# Refining a minibinder against a NadR/Ttd14 AAA domain protein

The target is a NadR/Ttd14 AAA domain-containing protein from Erwiniaceae, possibly a single domain of it.

Target sequence: MSQITSIAFEGMPFTGKTSALKALLHSGFCRHYIPETIVDVTDGQSAQLNDYYKHLAALEQRKKGHHCLIDRSPLSTWVVDQVEPRPFFCSEYLSSIDAIIVFTDAQDNISFPSMSCHSDPSPWMRKENIVKMKSLYEWVCQNGYFRQVPAYSFNSSLFTENSLAKLVQLIDTIRSKK

Starting binder, 63 residues: MTAEELKKMSAKEVLKYFAKHPPKLDDKEMHKIATAAMIEVFSESPKNKRRVETLKSIYAGMN

Backbone model:
């Protein structure tokens, strides 16, 4: 019997992460999905509150006996903290997460041109941050873990029927581990 | 801050406090206060309907 698991999807913007989550939900593979964003109620500290909410929500799904998929994790907060240092990362909120899947995109150039168009850009949208944040995700994939949470790479450059099936297979493999 | 002081604050002010001072994992009263504040603030937008339902379920389990 597979163990109830919570898996976070991570990666740079525009790597197909959100589209993959929606496709899994639409296909009926995923019924318990914790979305990315909450309302910003602080002076840019909403990332820590968002991580806190996701932590509580993931624990609630586990209590109910449900696998869940989570759109971003404290890893995202940590990545941003490395380029715009603020103490928003809370490692304790990783304790509800059993694995991280980092989405990669072989056509990386698409991400850079589209990120500079906003008048009040988030840290993800600033050109000076993109190279470093991408390298941090690559580093996590090379290490195979982040703060003792196993990390897996998933190449989403061809989001086809085969890509979704490979993602499902990766998730099933993670869920069947002891 | 004490729980009594936090209960007198607006939900947004409570969340701003917890953004700087995460509740300790075993402090049930602080988690209950934080969850109640999230319910109130997230309820201001219908885009948070699912999150509010989840938070209410969590809050009900904190007895």

The site is a helical surface bearing the target's Leu49, Tyr52, Tyr53, Leu56 and Ala57. It is bordered by a loop carrying Val41 and Thr42, and by the charged Glu60, Lys64 and Glu92. The binder meets it with helices 2, 3 and 4 and the loop after helix 2.

All structures and effects on binding here are computed, not measured. Each candidate makes one substitution in the reference, the best binder so far.

## 1. Tyrosine in place of Arg50

Tyrosine in place of Arg50 pushes predicted binding neither up nor down. In helix 4, arginine only grazes the target's Tyr33, and tyrosine only grazes its Tyr53, so neither appears to contribute much. Arginine stays.

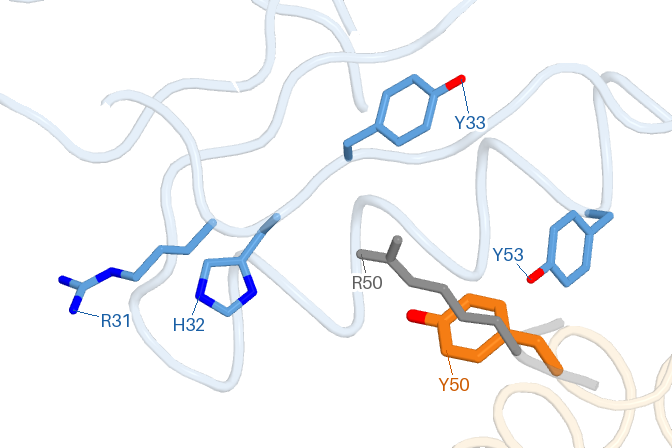
Tyrosine (orange) in place of Arg50 (gray), with target Arg31, His32, Tyr33 and Tyr53 in blue. These views use one predicted model apiece and draw its polar contacts as dashes; the text follows the consensus of the predictions, so the two can differ.

## 2. Leucine in place of Phe18

With leucine in place of Phe18, the binder is expected to prove equivalent. Faint contacts from this helix 2 position to the target's Gln48 and Leu49 fade, apparently at little cost. Phenylalanine stays.

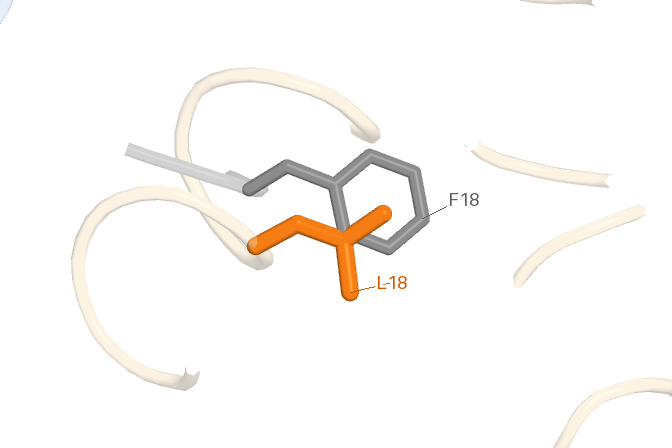
Leucine in place of Phe18, with no target residue near enough to draw.

## 3. Glycine in place of Thr54

Glycine in place of Thr54 greatly weakens predicted binding. Threonine rests against the target's Ala57, whereas this candidate cannot be placed reliably. Glycine probably both removes that packing and loosens helix 4.

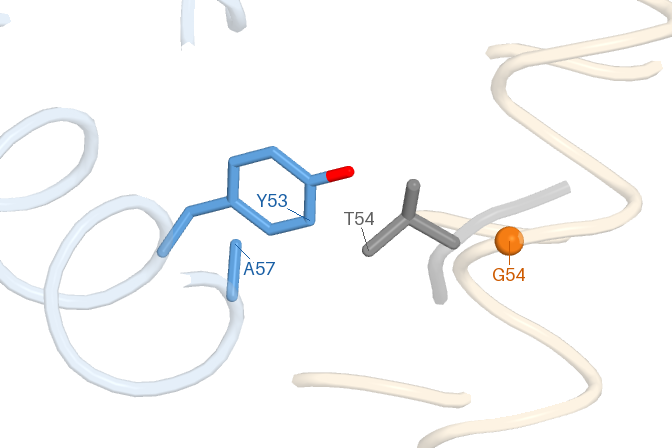
Glycine in place of Thr54, with target Tyr53 and Ala57.

## 4. Tyrosine in place of His31

Tyrosine in place of His31 is predicted to reduce affinity sharply relative to the reference. Histidine, in helix 3, lies against the target's Tyr52 and hydrogen-bonds to it. No trustworthy complex emerges with tyrosine, whose larger ring may not fit.

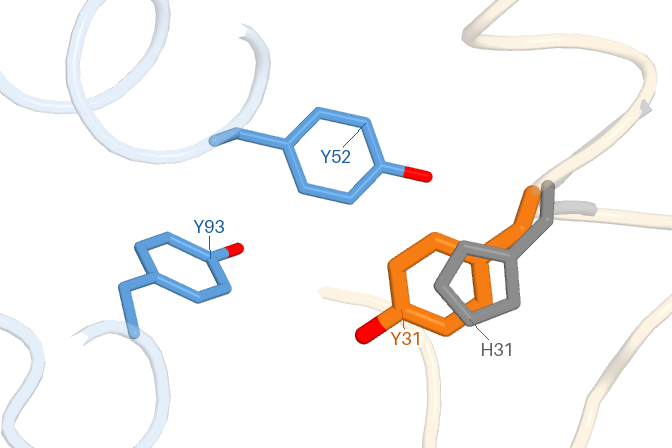
Tyrosine in place of His31, laid onto the earlier design's pose, with target Tyr52 and Tyr93.

## 5. Isoleucine in place of Met38

What isoleucine in place of Met38 does is reduce computed binding severely. Methionine reaches from helix 3 to the target's Tyr52, but this candidate's placement is uncertain. A shorter, branched side chain perhaps cannot match that flexible reach.

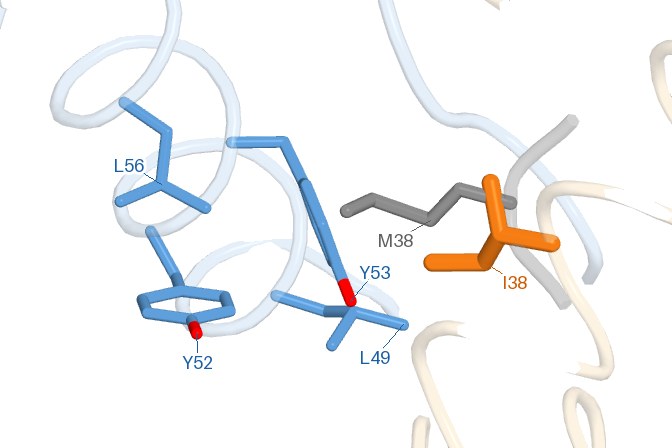
Isoleucine in place of Met38, with target Leu49, Tyr52, Tyr53 and Leu56.

## 6. Glutamate in place of His31

With glutamate in place of His31, the modelled interaction benefits. Glutamate keeps both the packing and the hydrogen bond with the target's Tyr52, and its carboxylate may be a better acceptor for that hydroxyl.

The binder's Pro22 and Leu25 gain contacts with the target's Gln48 and Tyr93, respectively, while its Lys20 and Ser57 release the target's Gln45 and Lys64. This candidate becomes the reference.

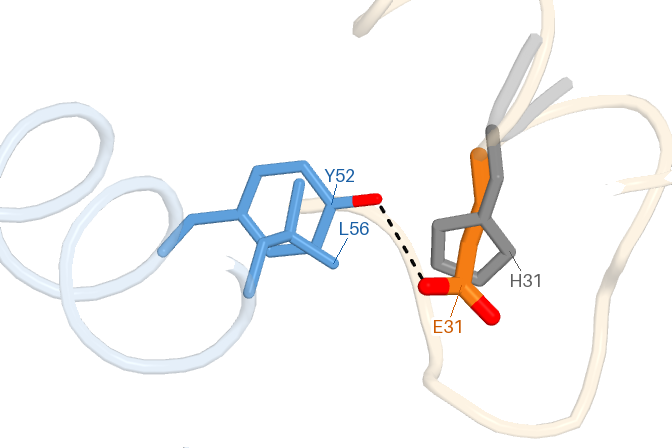
Glutamate in place of His31, with target Tyr52 and Leu56.

## 7. Lysine in place of Glu44

Basically, lysine in place of Glu44 moves predicted binding nowhere. Neither residue makes lasting target contact from this part of helix 3, which likely explains why reversing the charge is tolerated. Glutamate stays.

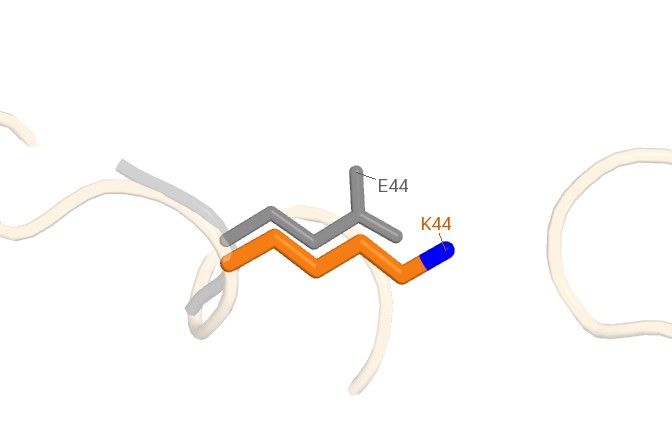
Lysine in place of Glu44, with no target residue near enough to draw.

## 8. Arginine in place of Leu25

With arginine in place of Leu25, the binder is expected to prove far inferior. This loop leucine nestles among the target's Tyr52, His55, Glu92 and Tyr93, its backbone hydrogen-bonded to Glu92. Arginine merely brushes the target's Glu92 and Ser95, and the binder's Glu31 loses its hold on Tyr52. The largely aromatic niche seems ill suited to a long, charged side chain.

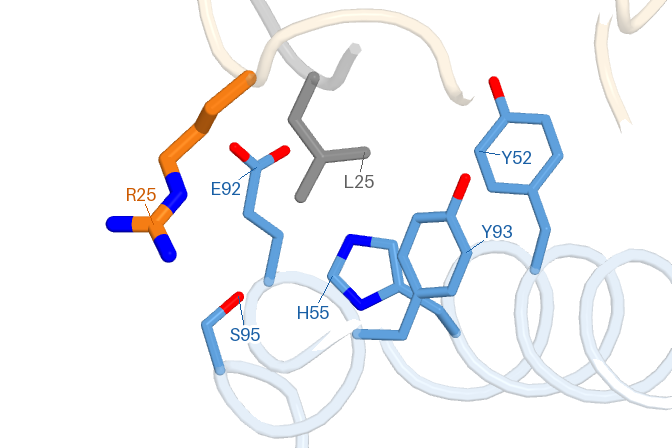
Arginine in place of Leu25, with target Tyr52, His55, Glu92, Tyr93 and Ser95.

## 9. Valine in place of Glu31

Valine in place of Glu31 drastically weakens computed binding, leaving no dependable bound arrangement. Its short, nonpolar side chain cannot reproduce glutamate's hydrogen bond to the target's Tyr52, a plausible cause.

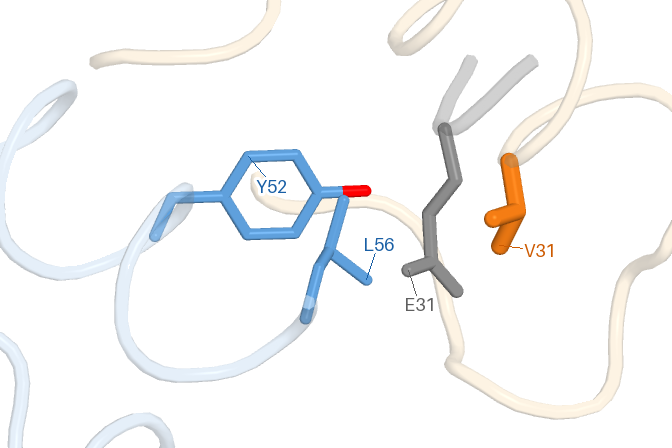
Valine in place of Glu31, with target Tyr52 and Leu56.

## 10. Aspartate in place of Ser57

Aspartate in place of Ser57 is predicted to preserve the reference's affinity. Serine, in helix 4, hydrogen-bonds to the target's Glu60. Aspartate instead forms a salt bridge with the target's Lys64 but puts negative charge beside Glu60, and these effects may cancel. Serine stays.

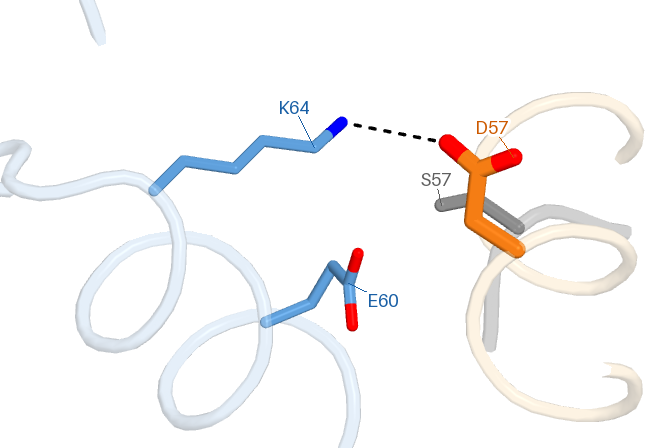
Aspartate in place of Ser57, with target Glu60 and Lys64.

## 11. Leucine in place of Ala34

What leucine in place of Ala34 does is cut predicted binding steeply. Alanine, in helix 3, just skims the target's Tyr52. Leucine presses against that ring, but the binder's Glu31 loses its packing and hydrogen bond there. Added bulk seems to displace a more valuable interaction.

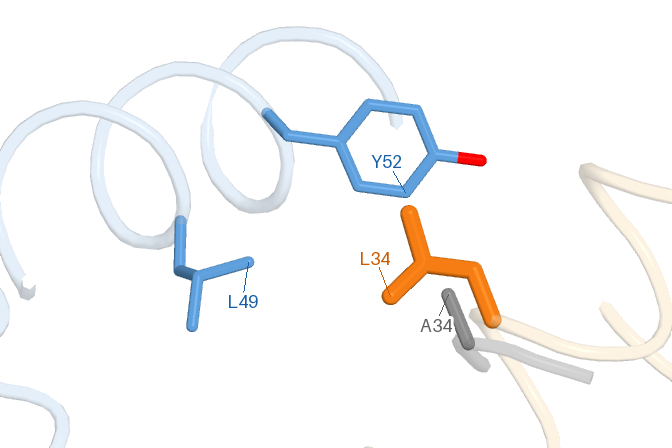
Leucine in place of Ala34, with target Leu49 and Tyr52.

## 12. Valine in place of Leu25

With valine in place of Leu25, the modelled interaction suffers badly. Valine holds on to the target's Glu92 but not its Tyr52, His55 or Tyr93, and the binder's Glu31 loses its hydrogen bond. Hydrophobicity without sufficient reach appears inadequate.

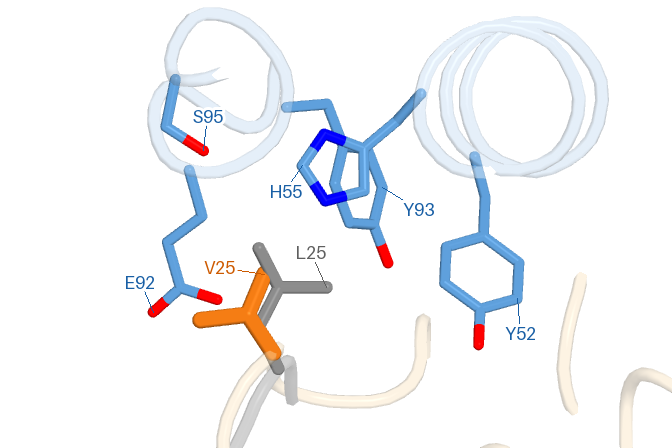
Valine in place of Leu25, with target Tyr52, His55, Glu92 and Tyr93.

## 13. Aspartate in place of Gly61

Aspartate in place of Gly61 pushes predicted binding upward. Where glycine makes no persistent contact, aspartate extends from helix 4 to form a salt bridge with the target's Lys63, presumably outweighing repulsion from the target's Glu60. The binder's Thr54 also gains packing against Glu60. This candidate becomes the reference.

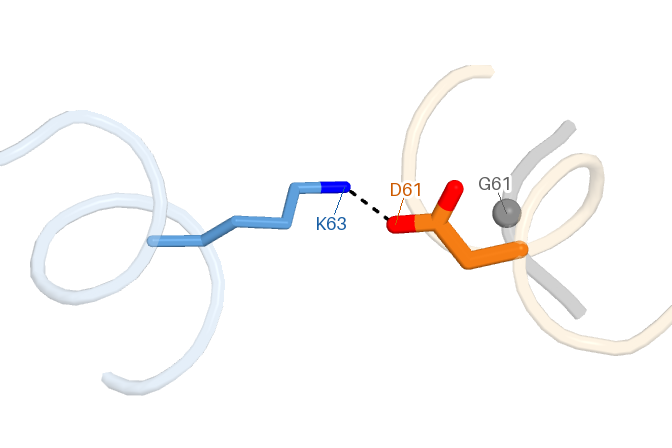
Aspartate in place of Gly61, with target Lys63.

## 14. Aspartate in place of Glu31

With aspartate in place of Glu31, the binder is expected to prove inferior. The hydrogen bond to the target's Tyr52 survives, but binder positions 31 and 25 stop packing against that ring, although Ala34 starts to. Since charge is unchanged, glutamate's extra methylene probably matters.

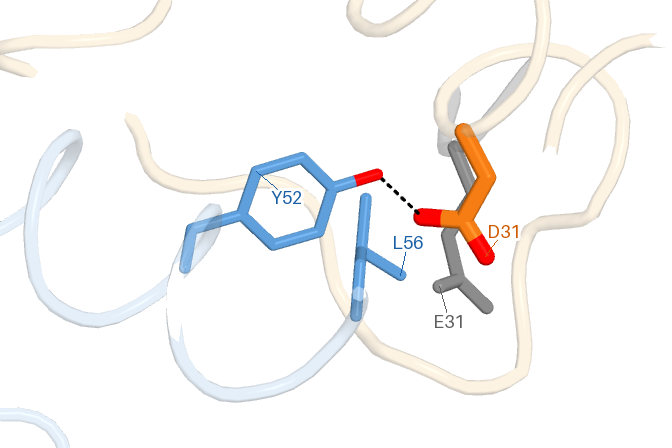
Aspartate in place of Glu31, with target Tyr52 and Leu56.

## 15. Alanine in place of Ile58

Alanine in place of Ile58 strengthens computed binding. Both residues contact the target's Leu56 and Glu60 from helix 4. The binder's Met62 now reaches Leu56 too, though its Leu25 slips off the target's Tyr52. A smaller side chain may let the helix settle closer. This candidate becomes the reference.

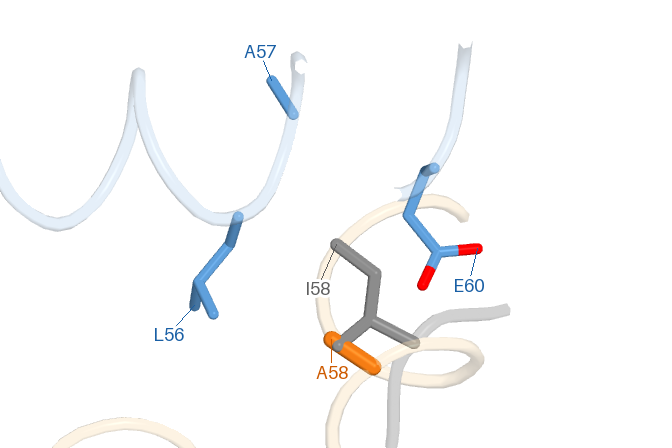
Alanine in place of Ile58, with target Leu56, Ala57 and Glu60.

## 16. Methionine in place of Leu25

Methionine in place of Leu25 is predicted to reduce affinity greatly. It retains the target's His55 and Glu92 but loses Tyr93, suggesting that leucine's shape matters. The binder's Lys24 also loses its salt bridge to Glu92, and its Lys16 parts from the target's Thr42.

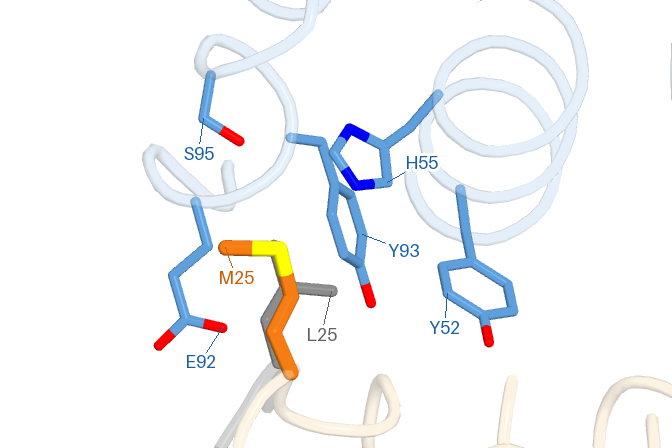
Methionine in place of Leu25, with target Tyr52, His55, Glu92 and Tyr93.

## 17. Proline in place of Ala3

What proline in place of Ala3 does, basically, is leave predicted binding as it is. Neither residue engages the target, and proline is often tolerated near the start of a helix, as here in helix 1. Alanine stays.

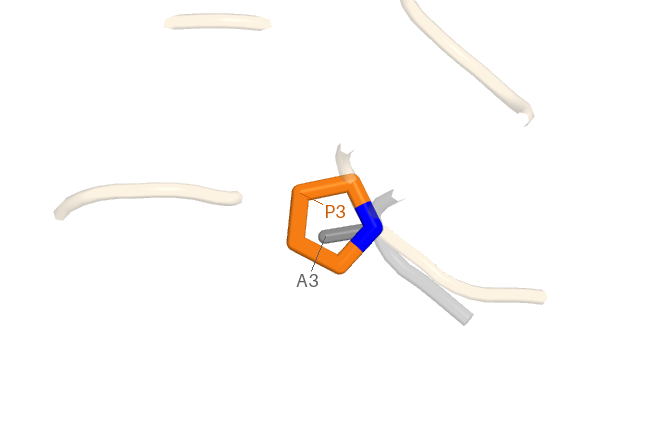
Proline in place of Ala3, with no target residue near enough to draw.

## 18. Isoleucine in place of Leu55

With isoleucine in place of Leu55, the modelled interaction suffers. This helix 4 position keeps the target's Tyr53 and adds its Leu56. Other packing appears too, but the binder's Lys24 and Ser57 lose polar links to the target's Glu92 and Glu60. Branching near the backbone may shift the fit unfavorably. Leucine stays.

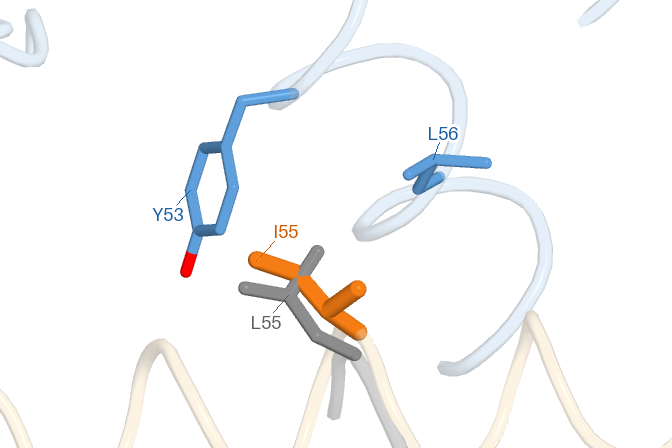
Isoleucine in place of Leu55, with target Tyr53 and Leu56.

## What this target wants

The best design is candidate 15, which carries Glu31, Ala58 and Asp61 and is predicted to bind far better than the starting binder.

Final sequence: MTAEELKKMSAKEVLKYFAKHPPKLDDKEMEKIATAAMIEVFSESPKNKRRVETLKSAYADMN

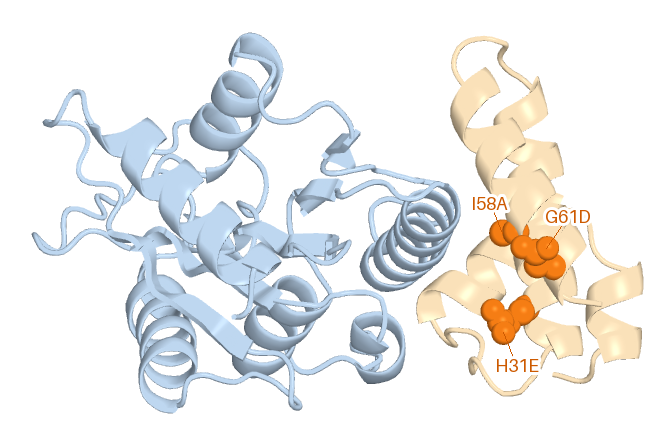
The final complex, with the target pale blue, the binder pale orange and the substituted side chains as orange spheres.

The predictions favor an interface centered on the target's Tyr52. Binder position 31 does best with glutamate, which both hydrogen-bonds to and lies against that residue, alongside a small Ala34 and a flexible Met38. In the binder's loop, Leu25 is the only residue tried there that packs against the target's Tyr93.

Along helix 4, they favor Thr54 against the target's Ala57, Leu55 against its Tyr53, a small Ala58 beside its Leu56, and an acidic Asp61 paired with its Lys63. The binder's Leu15, Lys16 and Ala19 cover the target's Val41 and Thr42 loop but remain untested.

They argue against glycine at binder position 54, bulk at 34, isoleucine at 38 or 55, and even conservative replacements of Leu25 or Glu31.